The target was an acetyltransferase from the Terrabacteria group.

Target sequence: MHNSVNAERSILAETSSGIFYYLCNHIFNSIPSYTFRHWMYRSLLGYKLGKDATIQMNCYVYCRGNLVIGDGTMINRDCVLDSRGGLYIGSQVNISPYVQIYTAQHDINSSTFAEERAAVTIGDYVWISTRATVLPGVTLEEGVVVAAGAVVTKSVPAYKIVGGVPAQIIGERDKNLNYIPVWRPLMQ

Starting minibinder sequence: MSEEGLEELAEQFLDAVDNGDIETVLKLAIVILENAATEGNMSPEQVRRQVRAIYSEDLEEFLEYISQ

This is the structural model for those sequences.
């Protein structure tokens, strides 16, 4: 039994949701004001941003909520922040430009192409370099460094350096870091 | 606009989104952008560009497609 009123309401709700994400991902996120963008992320998208945390311009998001960012963390421009499966980012993290973090993907071995969601957890003092990709279900423990362009498919123990596709451990970070990861560029 | 005014705006905007009230979504998006411009966050040209994007032909074509 088909109800045209319910079908129309469903289409309108889907359309308004599409417009909402278009605004957030292509218009509001390109406004060069930290005050405005952080209001959008907190009040429109329901994200939890810690003290002095920043999200720079042109980042892309997939859903409302389920994103937590700790104190002093910097997310640079043009990142993908997919919180559909839960995205938990610690304090004093540096995420370089063009980093992609996914918490959902389709199971290519499923006969239904089912969507799978798995949280990504990023520990304190993690540094993720330009154009790296982090896949669903990965935990990057405290102090991990992800090299530029790496594709991280498995969780990484504290203070390891990983690189490549798929990422492999290629070294270990010095635990005696005089580390000030927070960048606060004017007018971005 | 005051912090309280911004939070009320966010609530109204999200209510419009959740209810599929497309006209209100578009009207409130303009209010949001005008507030950003008033605070000196956007140049007049940036504001005009963003308003045009809201009413782009691509959006109108999409809306027309889904209303068939």
């Amino acid at each position: 039994m088909h109800n045209s009123v319910n079908a129309e309401r469903s289409i309108l709700a889907e359309t308004s949701s599409g417009i909402f994400y278009y605004l957030c991902n292509h218009i509001f996120n390109s406004i060069p004001s930290y005050t405005f963008r952080h209001w959008m992320y907190r009040s429109l998208l329901g994200y939890k941003l810690g003290k002095d945390a920043t999200i720079q311009m042109n980042c892309y998001v997939y859903c409302r909520g389920n994103l937590v960012i700790g104190d002093g963390t910097m997310i640079n421009r043009d990142c993908v922040l997919d919180s559909r499966g839960g995205l938990y980012i610690g304090s004093q993290v540096n995420i370089s430009p063009y980093v992609q973090i996914y918490t959902a993907q389709h199971d290519i071995n499923s006969s239904t192409f089912a969507e799978e969601r798995a949280a990504v957890t990023i520990g304190d003092y993690v540094w993720i370099s330009t154009r790296a990709t982090v896949l669903p279900g990965v935990t990057l423990e405290e102090g991990v460094v992800v090299a530029a362009g790496a594709v991280v498919t498995k969780s990484v123990p504290a203070y390891k350096i990983v690189g490549g596709v798929p990422a492999q451990i290629i070294g270990e970070r010095d635990k005696n870091l005089n580390y000030i990861p927070v960048w606060r560029p004017l007018m971005q | 606009m005051s912090e309280e005014g911004l939070e009320e705006l966010a609530e109204q905007f999200l209510d419009a989104v959740d209810n599929g009230d497309i006209e209100t979504v578009l009207k409130l998006a303009i209010v949001i952008l005008e507030n950003a411009a008033t605070e000196g966050n956007m140049s007049p040209e940036q504001v005009r560009r963003q308003v045009r994007a809201i009413y782009s032909e691509d959006l109108e074509e999409f809306l027309e497609y889904i209303s068939q």

All structures and changes in binding described here came from calculation, not experiment.

The first candidate, Ala16Leu/Val25Thr/Gln50Arg/Leu63Ser, was predicted to bind far more weakly than the starting design, which remained the template. Binder Gln50 had rested against target Ile27, while the other replaced residues had made little or no contact. The candidate could not be placed reliably on the target, so no new contacts were available to explain the loss.

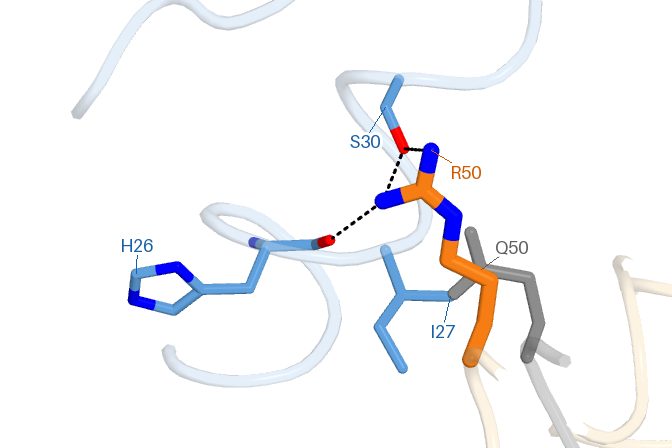
Gln50Arg beside target His26, Ile27 and Ser30, with the old side chain in gray, the new one in orange and target residues in blue. The close-ups each come from a single predicted structure, whose polar contacts are dashed; a bond that most other predictions lack is treated as absent in the text.

Leu14Val/Ala36Ile/Met42Leu was strongly disfavored by the calculation. Binder Leu14 had reached target Phe20, Leu44 and Arg64, but the shorter valine kept only Leu44. The binder's Ile36 added target Ile31 to an existing contact with Phe36, while position 42 lost its hold on Ile31. Even exchanges among hydrophobic residues may have been costly because they altered reach and shape.

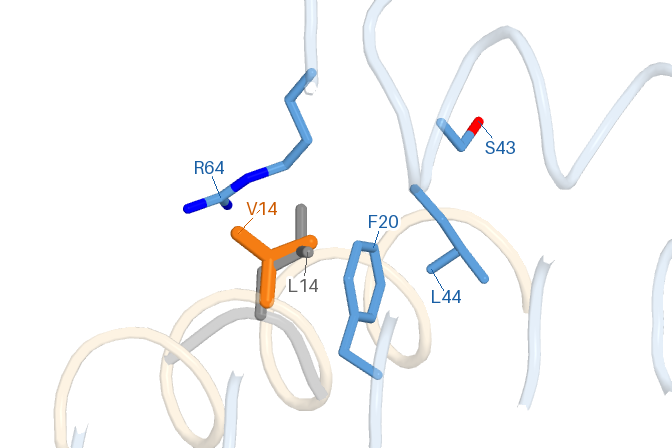
Leu14Val with target Phe20, Ser43, Leu44 and Arg64.

Predicted affinity was much lower for Asp18Gln/Ile32Gln/Ala36Val/Met42Leu. Neutralizing binder Asp18 removed its salt bridge to target Arg64. Binder Ile32 had nestled among target Phe28, Phe36 and Trp39, and glutamine lost Phe28 while bringing a polar amide into this aromatic cluster. Either change could have outweighed the contact that binder Val36 gained with target Ile31.

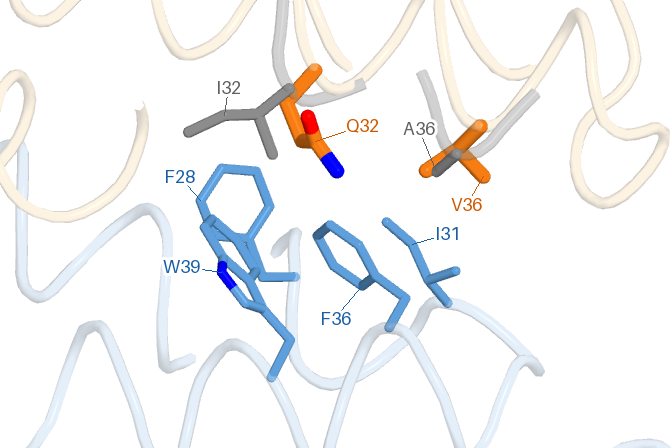
Ile32Gln and Ala36Val with target Phe28, Ile31, Phe36 and Trp39.

Leu6Phe/Leu14Asn/Ala29Asp/Ala53Val had a large negative predicted effect. On the binder's first helix, Phe6 still met target Trp39, and Asn14 formed hydrogen bonds to target Arg64 and the backbone of Ser43 and Leu44, but gave up Phe20. On the second helix, Asp29 put a charge against target Leu23, where alanine had sat. The new hydrogen bonds probably could not repay the cost of taking polar groups out of water.

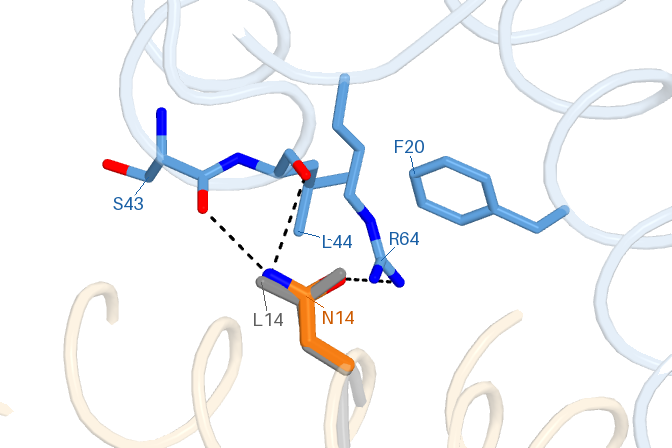
Leu14Asn with target Phe20, Ser43, Leu44 and Arg64.

The calculation heavily disfavored Ala10Met/Ala36Val/Asn41Trp/Gln46Phe. Binder Trp41 spread over target Thr35, Phe36 and Trp39, whereas asparagine had engaged only Ser33. However, methionine at binder position 10 traded target Trp39 for Leu44, and the hydrogen bond from binder Glu7 to target Ser43 disappeared. The added bulk may have disturbed the seating of the first helix.

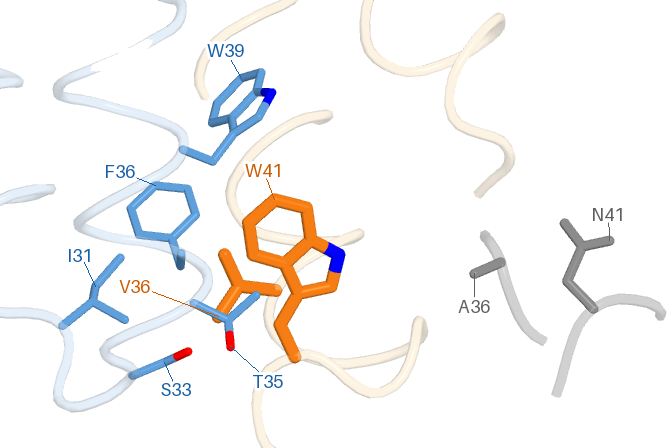
Asn41Trp and Ala36Val with target Ile31, Ser33, Thr35, Phe36 and Trp39, the old binder overlaid on the new pose.

With Glu7Tyr/Ala10His/Ile32Val/Gln50Tyr, binding was predicted to be far weaker. Binder Tyr7 leaned on target Trp39 in place of the glutamate's hydrogen bond to Ser43, and binder His10 lost the alanine's contact with that tryptophan. Val32 and Tyr50 of the binder kept their predecessors' partners, which cast suspicion on the first-helix replacements without isolating either.

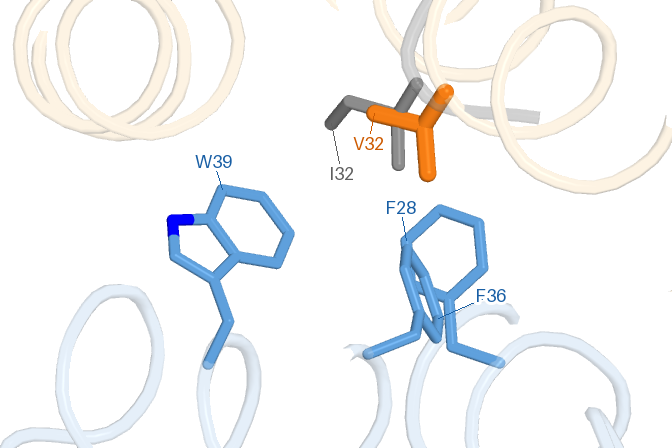
Ile32Val with target Phe28, Phe36 and Trp39.

Leu6Met/Gly40Ala/Phe62Tyr was predicted to bind more tightly and became the template. Binder Met6 retained target Trp39. At the end of the second helix, binder Ala40 met target Pro32, where glycine had made no lasting contact. Binder Tyr62 settled against target Gly18, whereas phenylalanine had only grazed Thr15. Elsewhere the binder gained contacts with target Ile19, Ile31 and Thr35, although its Leu33 drew away from Ile27 and Phe28. Broader packing around an intact center plausibly helped, but the credit belonged to the set.

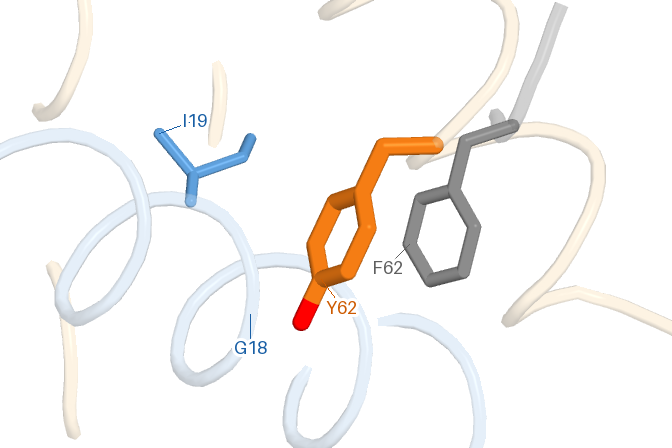
Phe62Tyr with target Gly18 and Ile19, the old binder overlaid on the new pose.

Against this new template, Glu7Met/Gly20Trp/Ile32Leu/Gln50Val had much lower predicted affinity, and no trustworthy complex emerged. Binder Glu7 and Gln50 had been hydrogen-bonded to target Ser43 and Ser30, respectively, roles that nonpolar side chains were ill suited to fill. Those losses, a bulky loop residue or the altered branching at position 32 could each have contributed.

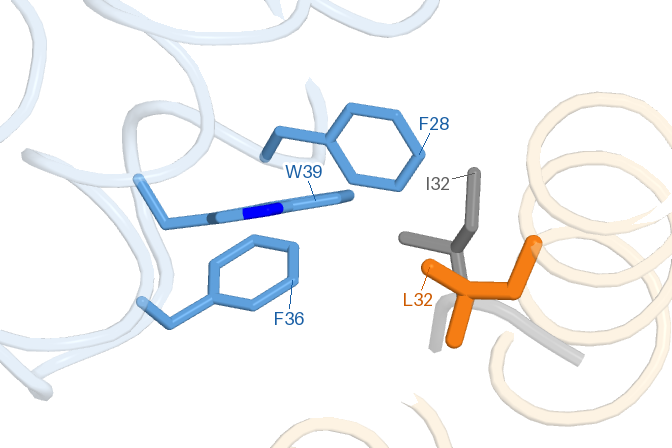
Ile32Leu with target Phe28, Phe36 and Trp39.

The predicted effect of Val17Gln/Asp58Ile/Leu63His was negative. Binder Gln17 stayed on target Phe20 and exchanged packing against Ser16 for a backbone hydrogen bond. Binder Ile58 engaged target Ile19 and Tyr22, where aspartate had only brushed the tyrosine, but binder His63 lost the leucine's contact with Ile19. These mixed changes offered no clear explanation.

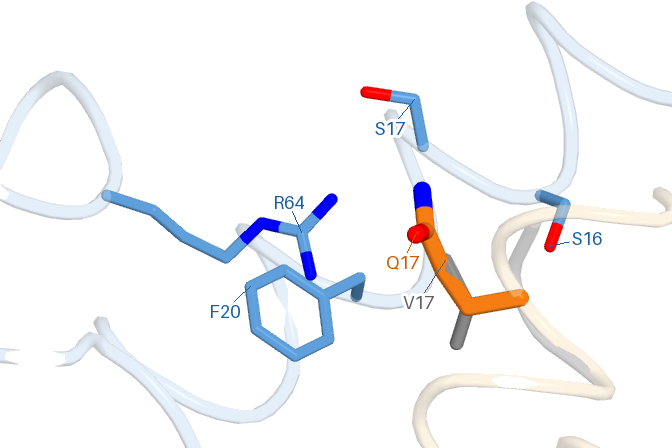
Val17Gln with target Ser16, Ser17, Phe20 and Arg64.

Phe13Tyr/Val25Leu/Leu59Arg was disfavored by the calculation. Binder Phe13 had occupied a hydrophobic patch formed by target Phe20, Leu23, Phe28 and Leu44. Tyrosine kept only Phe20 and Leu44, perhaps because its hydroxyl suited that environment poorly. Binder Arg59 also lost the leucine's contact with target Tyr22, and the closer fit of binder Leu25 against target Ser16 and Ile19 apparently did not compensate.

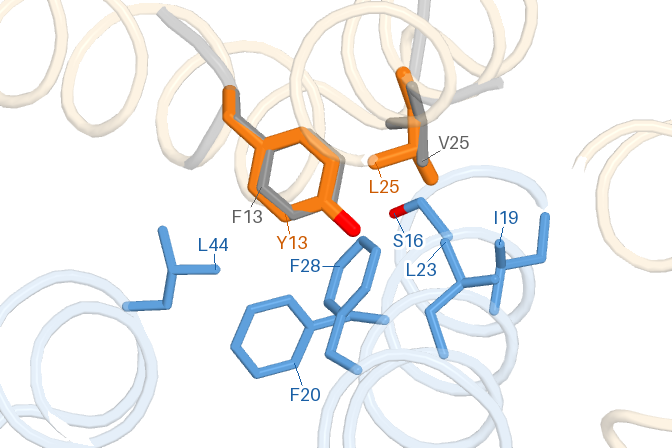
Phe13Tyr and Val25Leu with target Ser16, Ile19, Phe20, Leu23, Phe28 and Leu44.

Predicted affinity was higher for Ala36Gly/Gln50Arg/Leu59Pro/Ser67Asn, which took over as the template. Binder Gln50, on the third helix, had formed a hydrogen bond to target Ser30. Arginine bonded to both that serine's side chain and its backbone while lying against target Ile27, a good use of a long stem with a polar tip. Binder Pro59 kept target Tyr22, whereas Gly36 and Asn67 of the binder only skimmed the surface. Arg50 was thus the likeliest contributor, though it was never tested alone and had also appeared in the strongly disfavored first candidate.

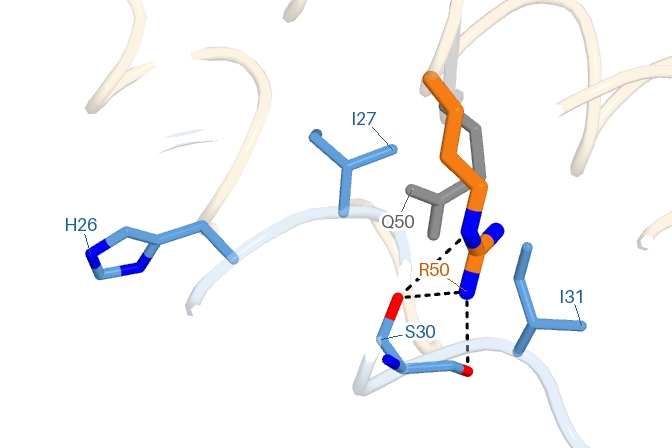
Gln50Arg with target His26, Ile27, Ser30 and Ile31.

Leu33His/Ala40Leu/Arg50Ile was predicted to bind far more weakly than the updated template. Isoleucine at binder position 50 kept none of the arginine's interactions with target Ile27 and Ser30. Binder His33 and Leu40 both pressed on target Ile31, while binder Met42 lost that residue and the neighboring Pro32. The new packing seemed to displace existing contacts just as a polar anchor was removed.

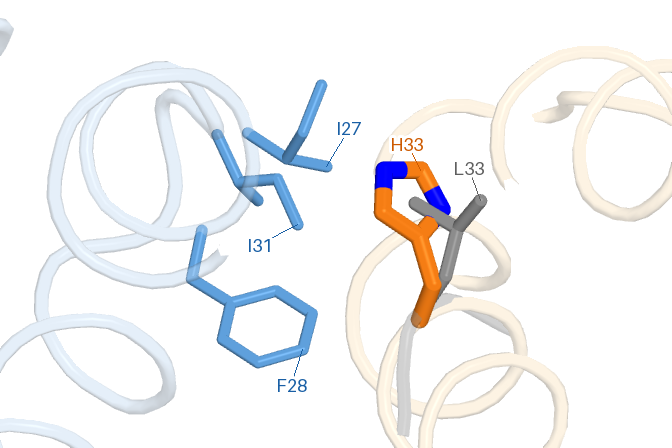
Leu33His with target Ile27, Phe28 and Ile31.

For Glu7Ile/Ala29Gln/Gly36Tyr, the predicted effect was sharply negative. Binder Ile7 could not keep the hydrogen bond to target Ser43, and binder Gln29 brought an amide against target Leu23. Tyrosine at position 36 bore down on target Ile31 and Phe36, which glycine had hardly reached. The binder shifted and its residues 39, 40 and 42 lost contacts, suggesting too little room for the larger side chains.

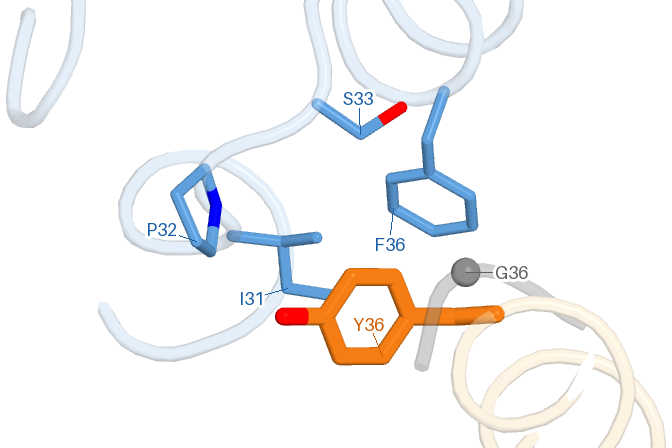
Gly36Tyr with target Ile31, Pro32, Ser33 and Phe36.

Ala10Leu/Leu26Ile/Leu33Asn/Ile54Val was strongly disfavored by the calculation. Binder Ala10 had fitted against target Trp39 and Ser43, and binder Ile54 against target Leu23 and Ile27. Leucine may have overfilled the first site and valine underfilled the second, but without a dependable model of the complex this remained conjecture.

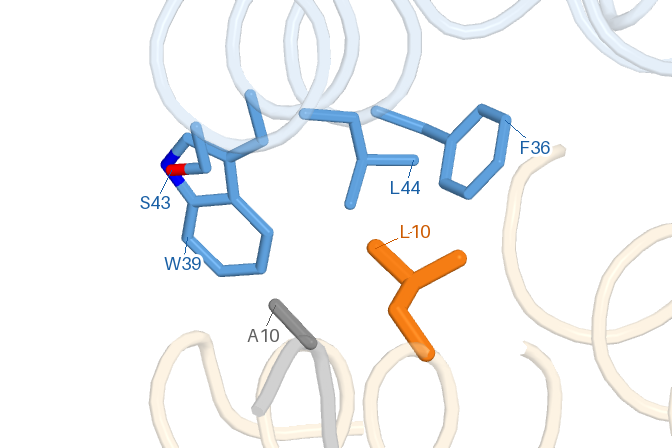
Ala10Leu with target Phe36, Trp39, Ser43 and Leu44.

Glu7Lys/Val17Phe/Met42Phe/Arg50Ile gave far lower predicted affinity, and its position on the target was uncertain. It reversed the charge beside target Ser43 and removed the arginine that bonded to target Ser30. It also introduced rigid rings where binder Val17 had met target Phe20 and binder Met42 had met target Ile31 and Pro32. Any of these could have spoiled the fit.

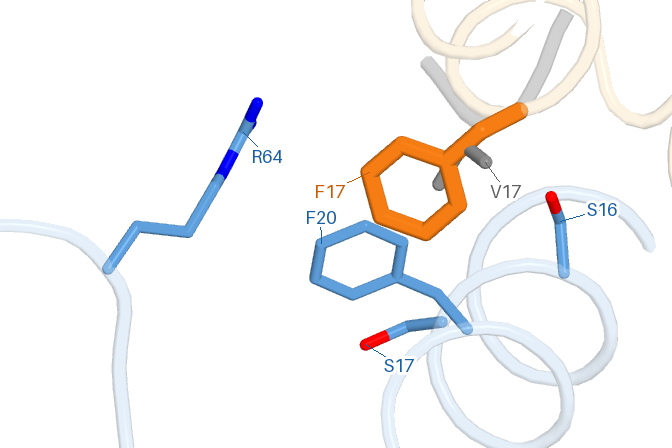
Val17Phe with target Ser16, Ser17, Phe20 and Arg64.

The best design overall carried Leu6Met/Ala36Gly/Gly40Ala/Gln50Arg/Leu59Pro/Phe62Tyr/Ser67Asn. It was predicted to bind far more tightly than the starting design, and its interface was modelled with confidence.

Final sequence: MSEEGMEELAEQFLDAVDNGDIETVLKLAIVILENGATEANMSPEQVRRRVRAIYSEDPEEYLEYINQ

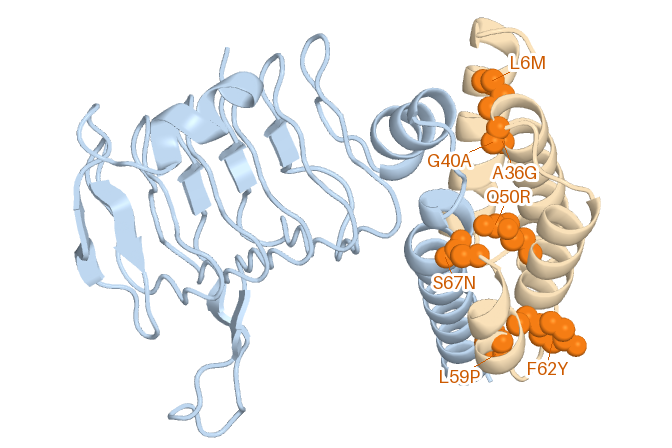
The final complex, with the target in pale blue, the binder in pale orange and side chains that differ from the start as orange spheres.

The predictions favored a binder with a closely fitted hydrophobic center. Binder Phe13, Leu14 and Val17 covered the patch around target Phe20, binder Ile32 sat among target Phe28, Phe36 and Trp39, and binder Ile54 lay on target Leu23 and Ile27. Around this center they favored polar side chains with specific partners: binder Glu7 for target Ser43, binder Asp18 for target Arg64, and binder Arg50 for target Ser30. Small residues suited the close approaches, with alanine at binder positions 10, 29 and 40 and glycine or alanine at 36.

The calculations disfavored candidates that enlarged those small residues further, put polar groups at binder positions 13, 14, 29 or 32, or removed the polar anchors, even when new contacts appeared elsewhere. Because every candidate combined several replacements, each of these position-by-position preferences remained an inference.